Student: The target is (S)-2-haloacid dehalogenase from Actinomycetes: MDIEVLVFDVLGTLVDEPAGIRAGIRKFAPSLAAAEVEELLSVWQKHVEQEQVRIVAGERPYVASDVIDREAAQAVADAAGTGDAAELALAARRLPPWPDTVDGLARLGERFPLAGLSNASRTVLLDLCANAGLRWHTVLSAEDARTYKPAPDVYRLAIDVAGRAPERLLMVAAHAWDLRGAREAGFRTAYVSRPVGDPPGPADRFDFHACGLADLADQLEHGRD

The starting minibinder is: MKEEYIKELFEEAKKDLDEIKDIDDPKEFRKEFNKVAKKMYAIYEQETDEDILGGILGILGYMYPYASKRLREIRKRKAQ

Predicted structure:
């Protein structure tokens, strides 16, 4: 079966999320040493991960990612003993694209409809896509399913919008856990390597492996390696 | 100077890419390239100066098209 639609994970895959949050922490507390910035980044990341897991498990009622971002920013402010958590929370909207993101999406969009599918809330997605220059034919938020990846209802959003069998959709991500969720929903899968992310383990069976978006585009044109 | 440091990082990246250029297996080439890219990114993670950060992003922006070109060359040899 031919791939007809590309569905992109956004955070980490197209934008460097750790770099953006780190930059926000540096502005929030400019006197901190690099090691302290890394500790606070970990506070932010752990909070976001924990709360999204709790929501997927039904242990917490759904709240959108902008609420969780405000909570993560407050946890950072509390740990640092200072600063304006409200402004820090907005760092999640100012995430730099990877060097190949904008051109890679433009090239892939010449051949395929491009959809984004992200755990970021609708509001966060609007701002982060504008900030990073991400250009889509459509972009979808897990907020519409009122849960988070890897809950199946999130992947169903993309299937419904595409109006095709899931085997004609290619999930593109830097995170093996996301690709596993998509594969379980019937998507074909492409791992794109980033310096951050969740690389495939030995048991993972993804359809494409690429070191960047140009490499993925080449494989889609000429056959996978 | 910032410009000299960025030039040194770029020469280091080109040297690292040169050391992997002759790998003929696409999977092995991707594995080694990912290590080289991650090495440059680790320097980026520790840096705070905006001009040097921009320079490192420029270096990464050179490295990814280089890798794509090498993978295309590997494919052509295997098809012959």
């Amino acid at each position: 079966m031919d791939i007809e639609v590309l569905v992109f994970d956004v955070l980490g895959t197209l934008v460097d999320e750790p770099a953006g949050i780190r930059a926000g922490i540096r502005k929030f507390a400019p006197s901190l040493a690099a090691a302290e910035v890394e500790e606070l980044l970990s506070v932010w990341q752990k909070h976001v991960e924990q709360e999204q897991v709790r929501i997927v498990a039904g242990e917490r009622p759904y709240v959108a990612s902008d609420v969780i971002d405000r909570e993560a920013a407050q946890a950072v402010a509390d740990a640092a003993g200072t600063g304006d958590a409200a402004e820090l929370a907005l760092a999640a909207r100012r995430l730099p694209p990877w060097p190949d993101t904008v051109d890679g999406l433009a090239r892939l969009g010449e051949r395929f409809p491009l959809a984004g599918l992200s755990n970021a809330s609708r509001t966060v997605l609007l701002d982060l896509c504008a900030n990073a220059g991400l250009r889509w034919h459509t972009v979808l938020s897990a907020e519409d399913a009122r849960t988070y990846k890897p809950a199946p209802d999130v992947y169903r959003l993309a299937i419904d919008v595409a109006g095709r069998a899931p085997e004609r959709l290619l999930m593109v991500a830097a995170h093996a856990w996301d690709l596993r969720g998509a594969r379980e929903a019937g998507f074909r899968t492409a791992y794109v390597s980033r310096p951050v992310g969740d690389p495939p383990g030995p048991a993972d069976r993804f359809d494409f492996h690429a070191c960047g978006l140009a490499d993925l585009a080449d494989q889609l044109e000429h056959g996978r390696d | 100077m910032k410009e000299e440091y960025i030039k040194e990082l770029f020469e280091e990246a080109k040297k690292d890419l040169d050391e992997i250029k002759d790998i003929d297996d696409p999977k092995e080439f991707r594995k080694e390239f990912n290590k080289v890219a991650k090495k440059m990114y680790a320097i980026y993670e520790q840096e705070t100066d905006e001009d040097i950060l921009g320079g490192i992003l420029g270096i990464l922006g050179y490295m990814y098209p280089y890798a794509s070109k090498r993978l295309r060359e590997i494919r052509k040899r295997k098809a012959q």

Tutor: Every structure and change in binding here is predicted, not measured.

Student: Is the binder mutant E45→Q + L60→T + A67→D + R72→Y predicted to bind less or more avidly than the starting sequence?

Tutor: E45 and R72 form salt bridges with the target's R22 and D218, while L60 and A67 graze its P99 and C211. The prediction is less avidly, so the parent sequence stays. The binder shifts to another pose, with D67 pairing with target R54 and Y72 hydrogen-bonding to target E39. Losing the original salt bridges may contribute, but no substitution is isolated.

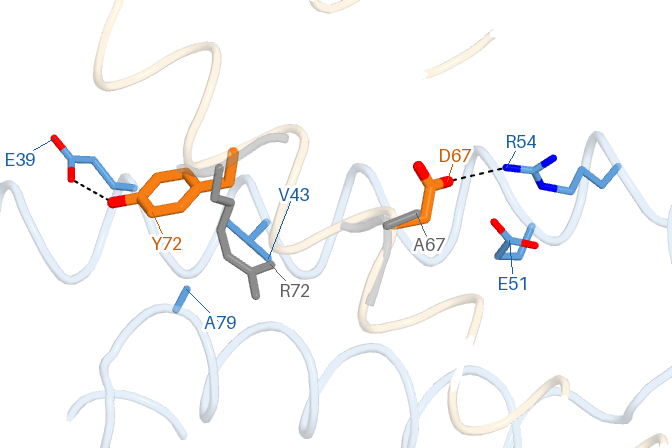
R72→Y and A67→D near target E39, V43, E51, R54 and A79, with the old binder laid onto the new pose (old side chains gray, new orange, target residues blue). The close-ups each come from a single predicted structure, whose polar contacts are dashed; the description keeps to bonds found in a majority of the models.

Student: What does A67→P alone do to predicted binding?

Tutor: A67, in the binder's third helix, just brushes target C211. The substitution strengthens predicted binding, and this becomes the parent sequence. P67 rests against C211, and the binder's S68 gains contact with target A214 and a hydrogen bond to D218, though the binder's T48 and L71 lose contacts. Proline usually strains a helix, but here it may reseat this stretch favorably.

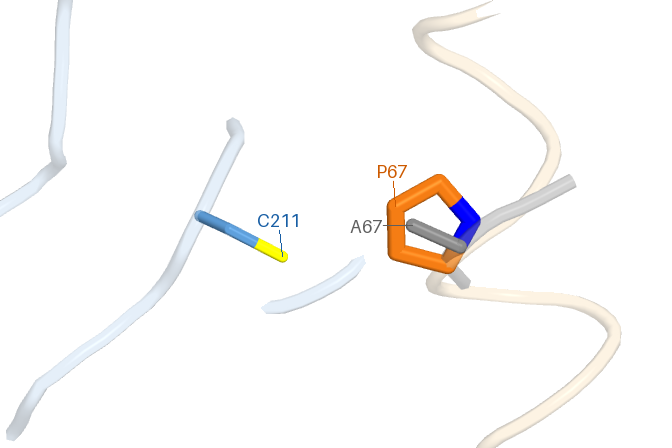
A67→P beside target C211.

Student: Does Y41→W + Y44→H + L60→N + Y64→H outperform the parent sequence in predicted binding?

Tutor: Y41 hydrogen-bonds to target D16 and lies against W98, P195 and V196. Y44 touches target A19, while Y64 and, faintly, L60 meet P99. No, it is predicted to underperform badly. W41 keeps most of the tyrosine's contacts, H44 lets go of A19, and N60 and H64 both touch P99. More polar side chains may suit that proline poorly, though any of the substitutions could be responsible.

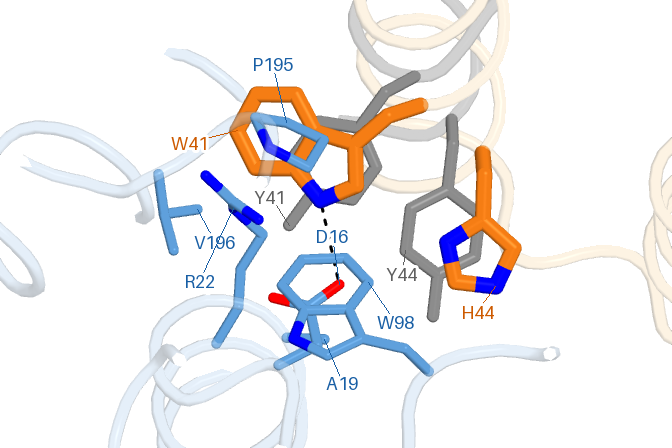
Y41→W and Y44→H among target D16, A19, W98, P195 and V196.

Student: Is R75→F expected to bind less or more avidly?

Tutor: R75, in the third helix, forms salt bridges with the target's D215, D218 and D225. Less avidly, by the prediction. F75 touches target H222 instead, and the binder's R30 loses some contact with D225. A neutral ring cannot pair with those aspartates, which probably explains the cost.

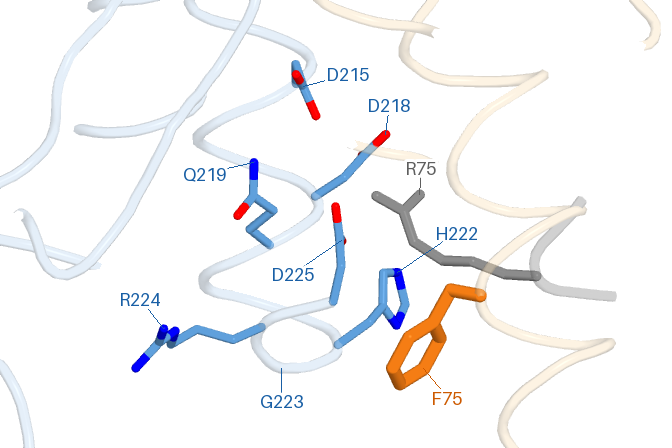
R75→F near target D215, D218, H222 and D225.

Student: What is the predicted effect of F33→L + Y44→Q + Y64→L + P67→R?

Tutor: F33 and P67 sit against target C211, Y44 against A19, and Y64 against P99. Predicted binding weakens greatly. No reliable placement of the binder emerges, so there are no new contacts to read. Removing several rings at once may cost too much nonpolar surface.

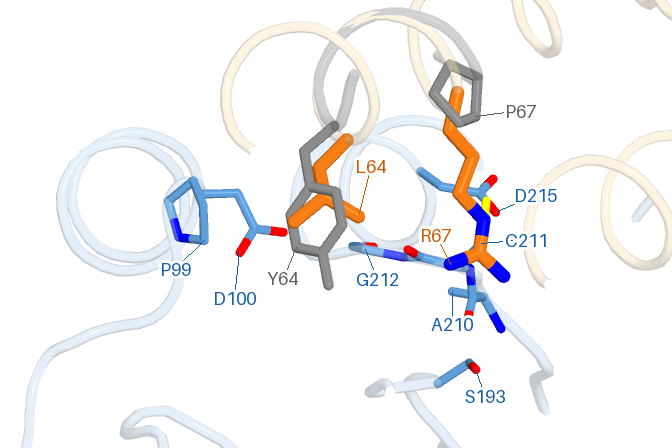
Y64→L and P67→R laid onto the earlier pose, near target P99, D100 and C211.

Student: Does F33→L + Y64→F + S68→A + L71→V beat the parent sequence in the predictions?

Tutor: F33 touches target C211, Y64 touches P99, S68 meets A214 and hydrogen-bonds to D218, and L71 skims D215 and D225. No, computed binding is far weaker, and the pose is uncertain. Each substitution trims a side chain, so mild losses may add up. F33→L recurs from the previous mutant, but is not tested alone.

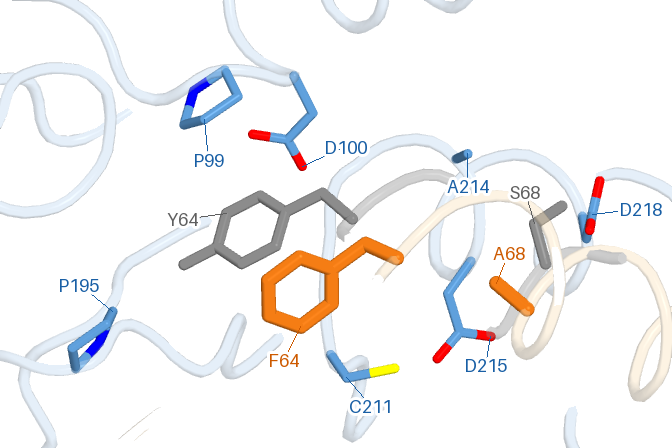
Y64→F and S68→A laid onto the earlier pose, near target P99, A214 and D218.

Student: Would R30→P + F33→Y + Y44→Q + E47→N be expected to bind less or more avidly?

Tutor: R30, in the second helix, pairs with target D215 and D225, hydrogen-bonds to the H209 backbone and lies along A210 and C211. F33 touches C211, Y44 touches A19, and E47 makes a backbone hydrogen bond to target R26. Much less avidly, the prediction says, with no trustworthy pose. Proline removes R30's charge and reach and may distort the helix, making it a suspect, though an unproven one.

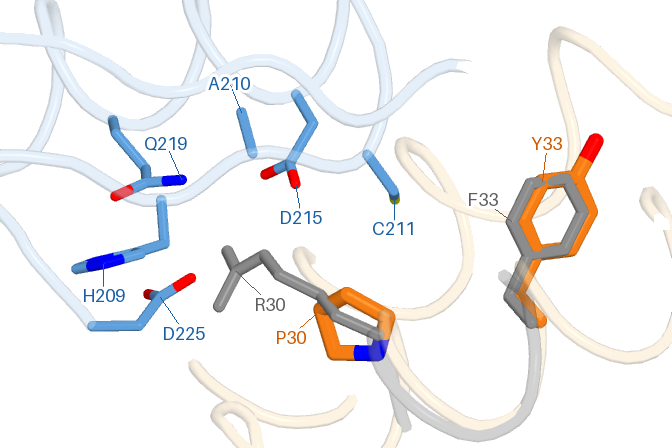
R30→P and F33→Y laid onto the earlier pose, near target H209, C211, D215 and D225.

Student: What does S68→L do to modelled binding?

Tutor: S68 nestles against target A214 and hydrogen-bonds to D218. Modelled binding weakens sharply, and the binder's position becomes uncertain. Leucine is probably too bulky and greasy for this close approach to an acidic helix.

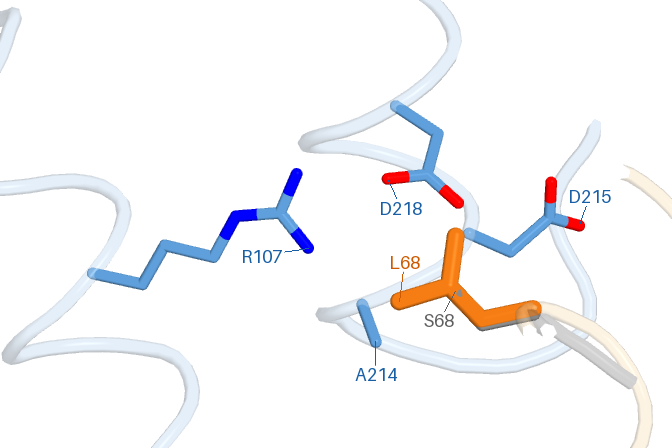
S68→L laid onto the earlier pose, near target A214, D215 and D218.

Student: Is R30→Q + Y41→M + P67→F + S68→I predicted to outperform the parent sequence?

Tutor: R30 pairs with target D215 and D225, Y41 spans D16, W98, P195 and V196, P67 touches C211, and S68 meets A214 and D218. No, it is predicted to fall far short, without a dependable pose. Isoleucine may crowd position 68 as leucine seems to, but R30's charge and Y41's ring disappear too.

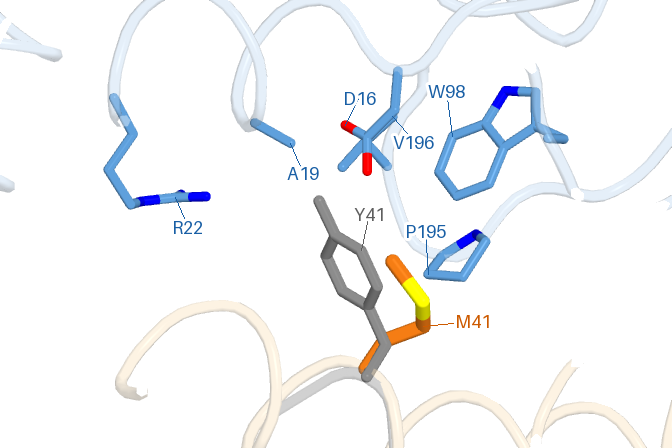
Y41→M laid onto the earlier pose, near target D16, W98, P195 and V196.

Student: Is L57→Y predicted to bind less or more avidly?

Tutor: L57, in the third helix, has no consistent contact with the target. More avidly, by the prediction, and Y57 joins P67 in the parent sequence. The tyrosine hydrogen-bonds to the backbone of target P97 and leans on W98 and P99, while the binder's T48 regains target R26. Its extra reach apparently lets it use a loop offering both nonpolar rings and a backbone partner.

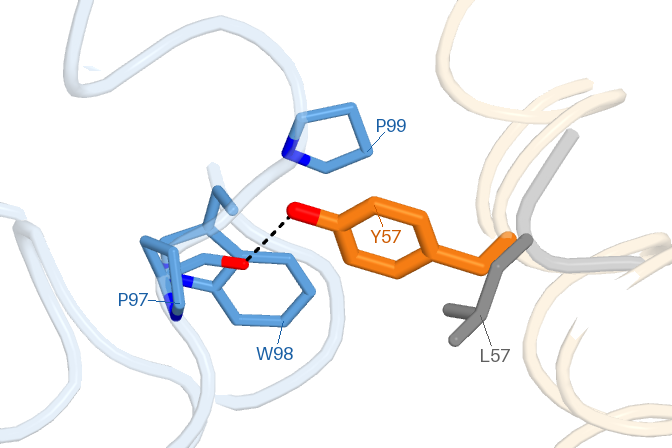
L57→Y beside target P97, W98 and P99.

Student: What does Y64→M do to computed binding?

Tutor: Y64, further along that helix, now lies against target P99 and D100. Nothing notable; computed binding holds steady, and the parent sequence keeps tyrosine. M64 preserves those contacts and reaches target W98, suggesting that a long nonpolar chain can stand in for the ring.

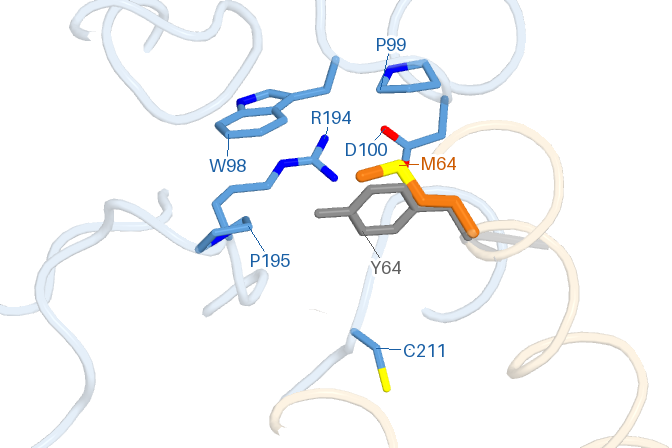
Y64→M beside target W98, P99 and D100.

Student: Does Y64→N outperform the parent sequence in the predictions?

Tutor: The starting point is again Y64 against target P99 and D100. No, it is predicted to underperform by a wide margin. N64 touches only D100. Set beside methionine, this suggests that a short polar side chain covers the loop too poorly. The earlier leucine and phenylalanine came with other substitutions, so they cannot test that idea.

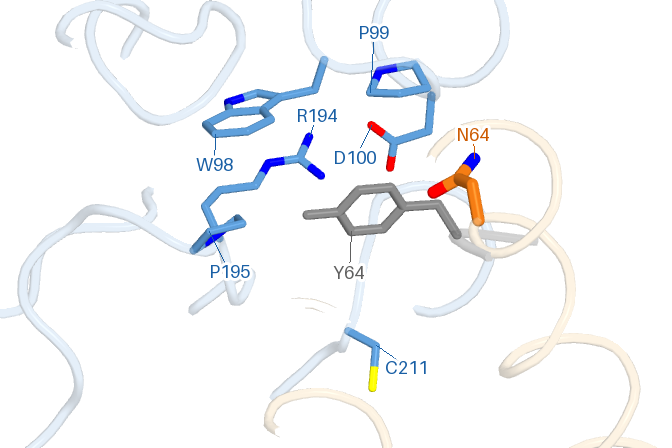
Y64→N near target W98, P99 and D100.

Student: Is K38→E expected to bind less or more avidly?

Tutor: K38, in the second helix, only grazes target P195. About equally avidly, by the prediction, so lysine stays. E38 settles against P195, while the binder's E45 loses some contact with target R22. Charge seems to matter little here, as fits an uncharged neighbor.

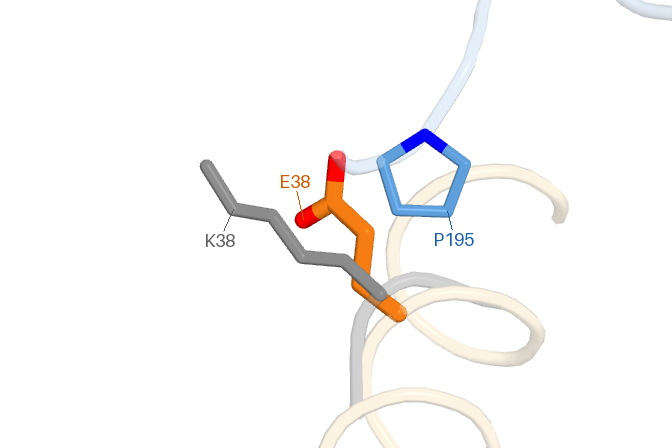
K38→E beside target P195.

Student: What does Y41→R do to predicted binding?

Tutor: Y41, in the second helix, hydrogen-bonds to target D16 and fits against W98, P195 and V196. Predicted binding weakens greatly. R41 forms a salt bridge with D16 and keeps P195, but loses W98 and V196 and approaches the target's positive R22. The new ion pair evidently cannot repay the lost packing and likely repulsion.

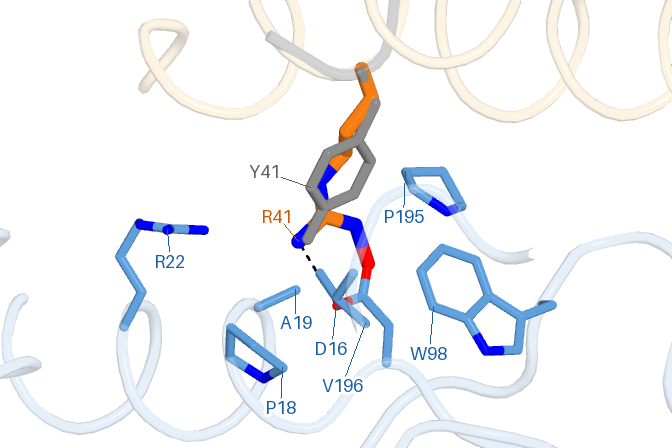
Y41→R among target D16, R22, W98, P195 and V196.

Student: Is E45→V + T48→S + P67→A + E73→K predicted to outperform the parent sequence?

Tutor: E45 pairs with target R22, T48 touches R26, P67 touches C211, and E73 makes no lasting contact. Yes, it outperforms in predicted binding, and all these substitutions are kept. V45 gives up the salt bridge but rests against R22 and makes a backbone hydrogen bond to R26. S48 still touches R26, A67 only brushes C211, and K73 stays clear.

Elsewhere, the binder's R30 gains target A210, K38 gains P195, and Y64 trades P99 for C211, while S68 loses its hydrogen bond to D218. The contacts do not clearly explain the gain, and no single substitution can take the credit.

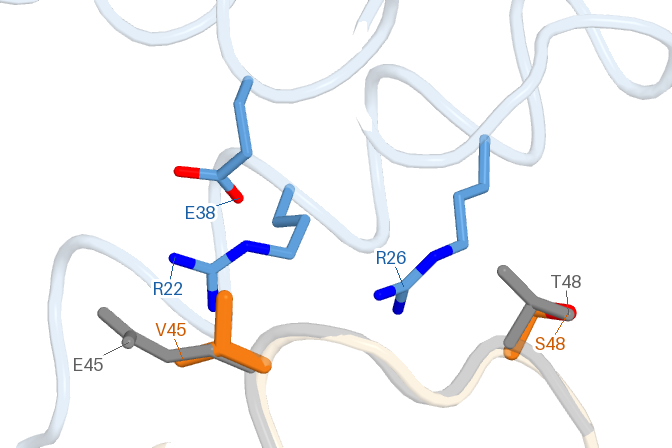
E45→V and T48→S near target R22, R26 and E38.

Student: Which design comes out best overall?

Tutor: That last mutant, predicted to bind far better than the start. Position 67 is back to alanine, leaving E45→V + T48→S + L57→Y + E73→K.

Its sequence is: MKEEYIKELFEEAKKDLDEIKDIDDPKEFRKEFNKVAKKMYAIYVQESDEDILGGIYGILGYMYPYASKRLRKIRKRKAQ

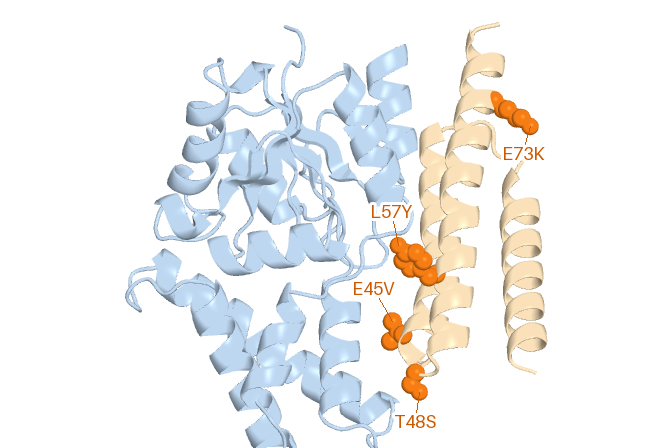
The whole final complex, with the target pale blue, the binder pale orange and side chains that differ from the start as orange spheres.

Student: What does this target want from a binder?

Tutor: The predictions favor positive side chains facing the target's acidic D215, D218 and D225. Binder R30, R72 and R75 supply them, though only R75 is tested alone. They also favor tyrosine at binder position 41, against target D16, W98, P195 and V196, and at 57, against the P97 to P99 loop. Position 64 suits a large, mostly nonpolar side chain, tyrosine or methionine, and 68 a small one such as serine. Binder F33 covers target C211 in the best design.

Position 38 tolerates either charge, and neither the salt bridge at 45 nor the proline at 67 appears essential. The predictions argue against arginine at 41, asparagine at 64, leucine at 68 and phenylalanine at 75.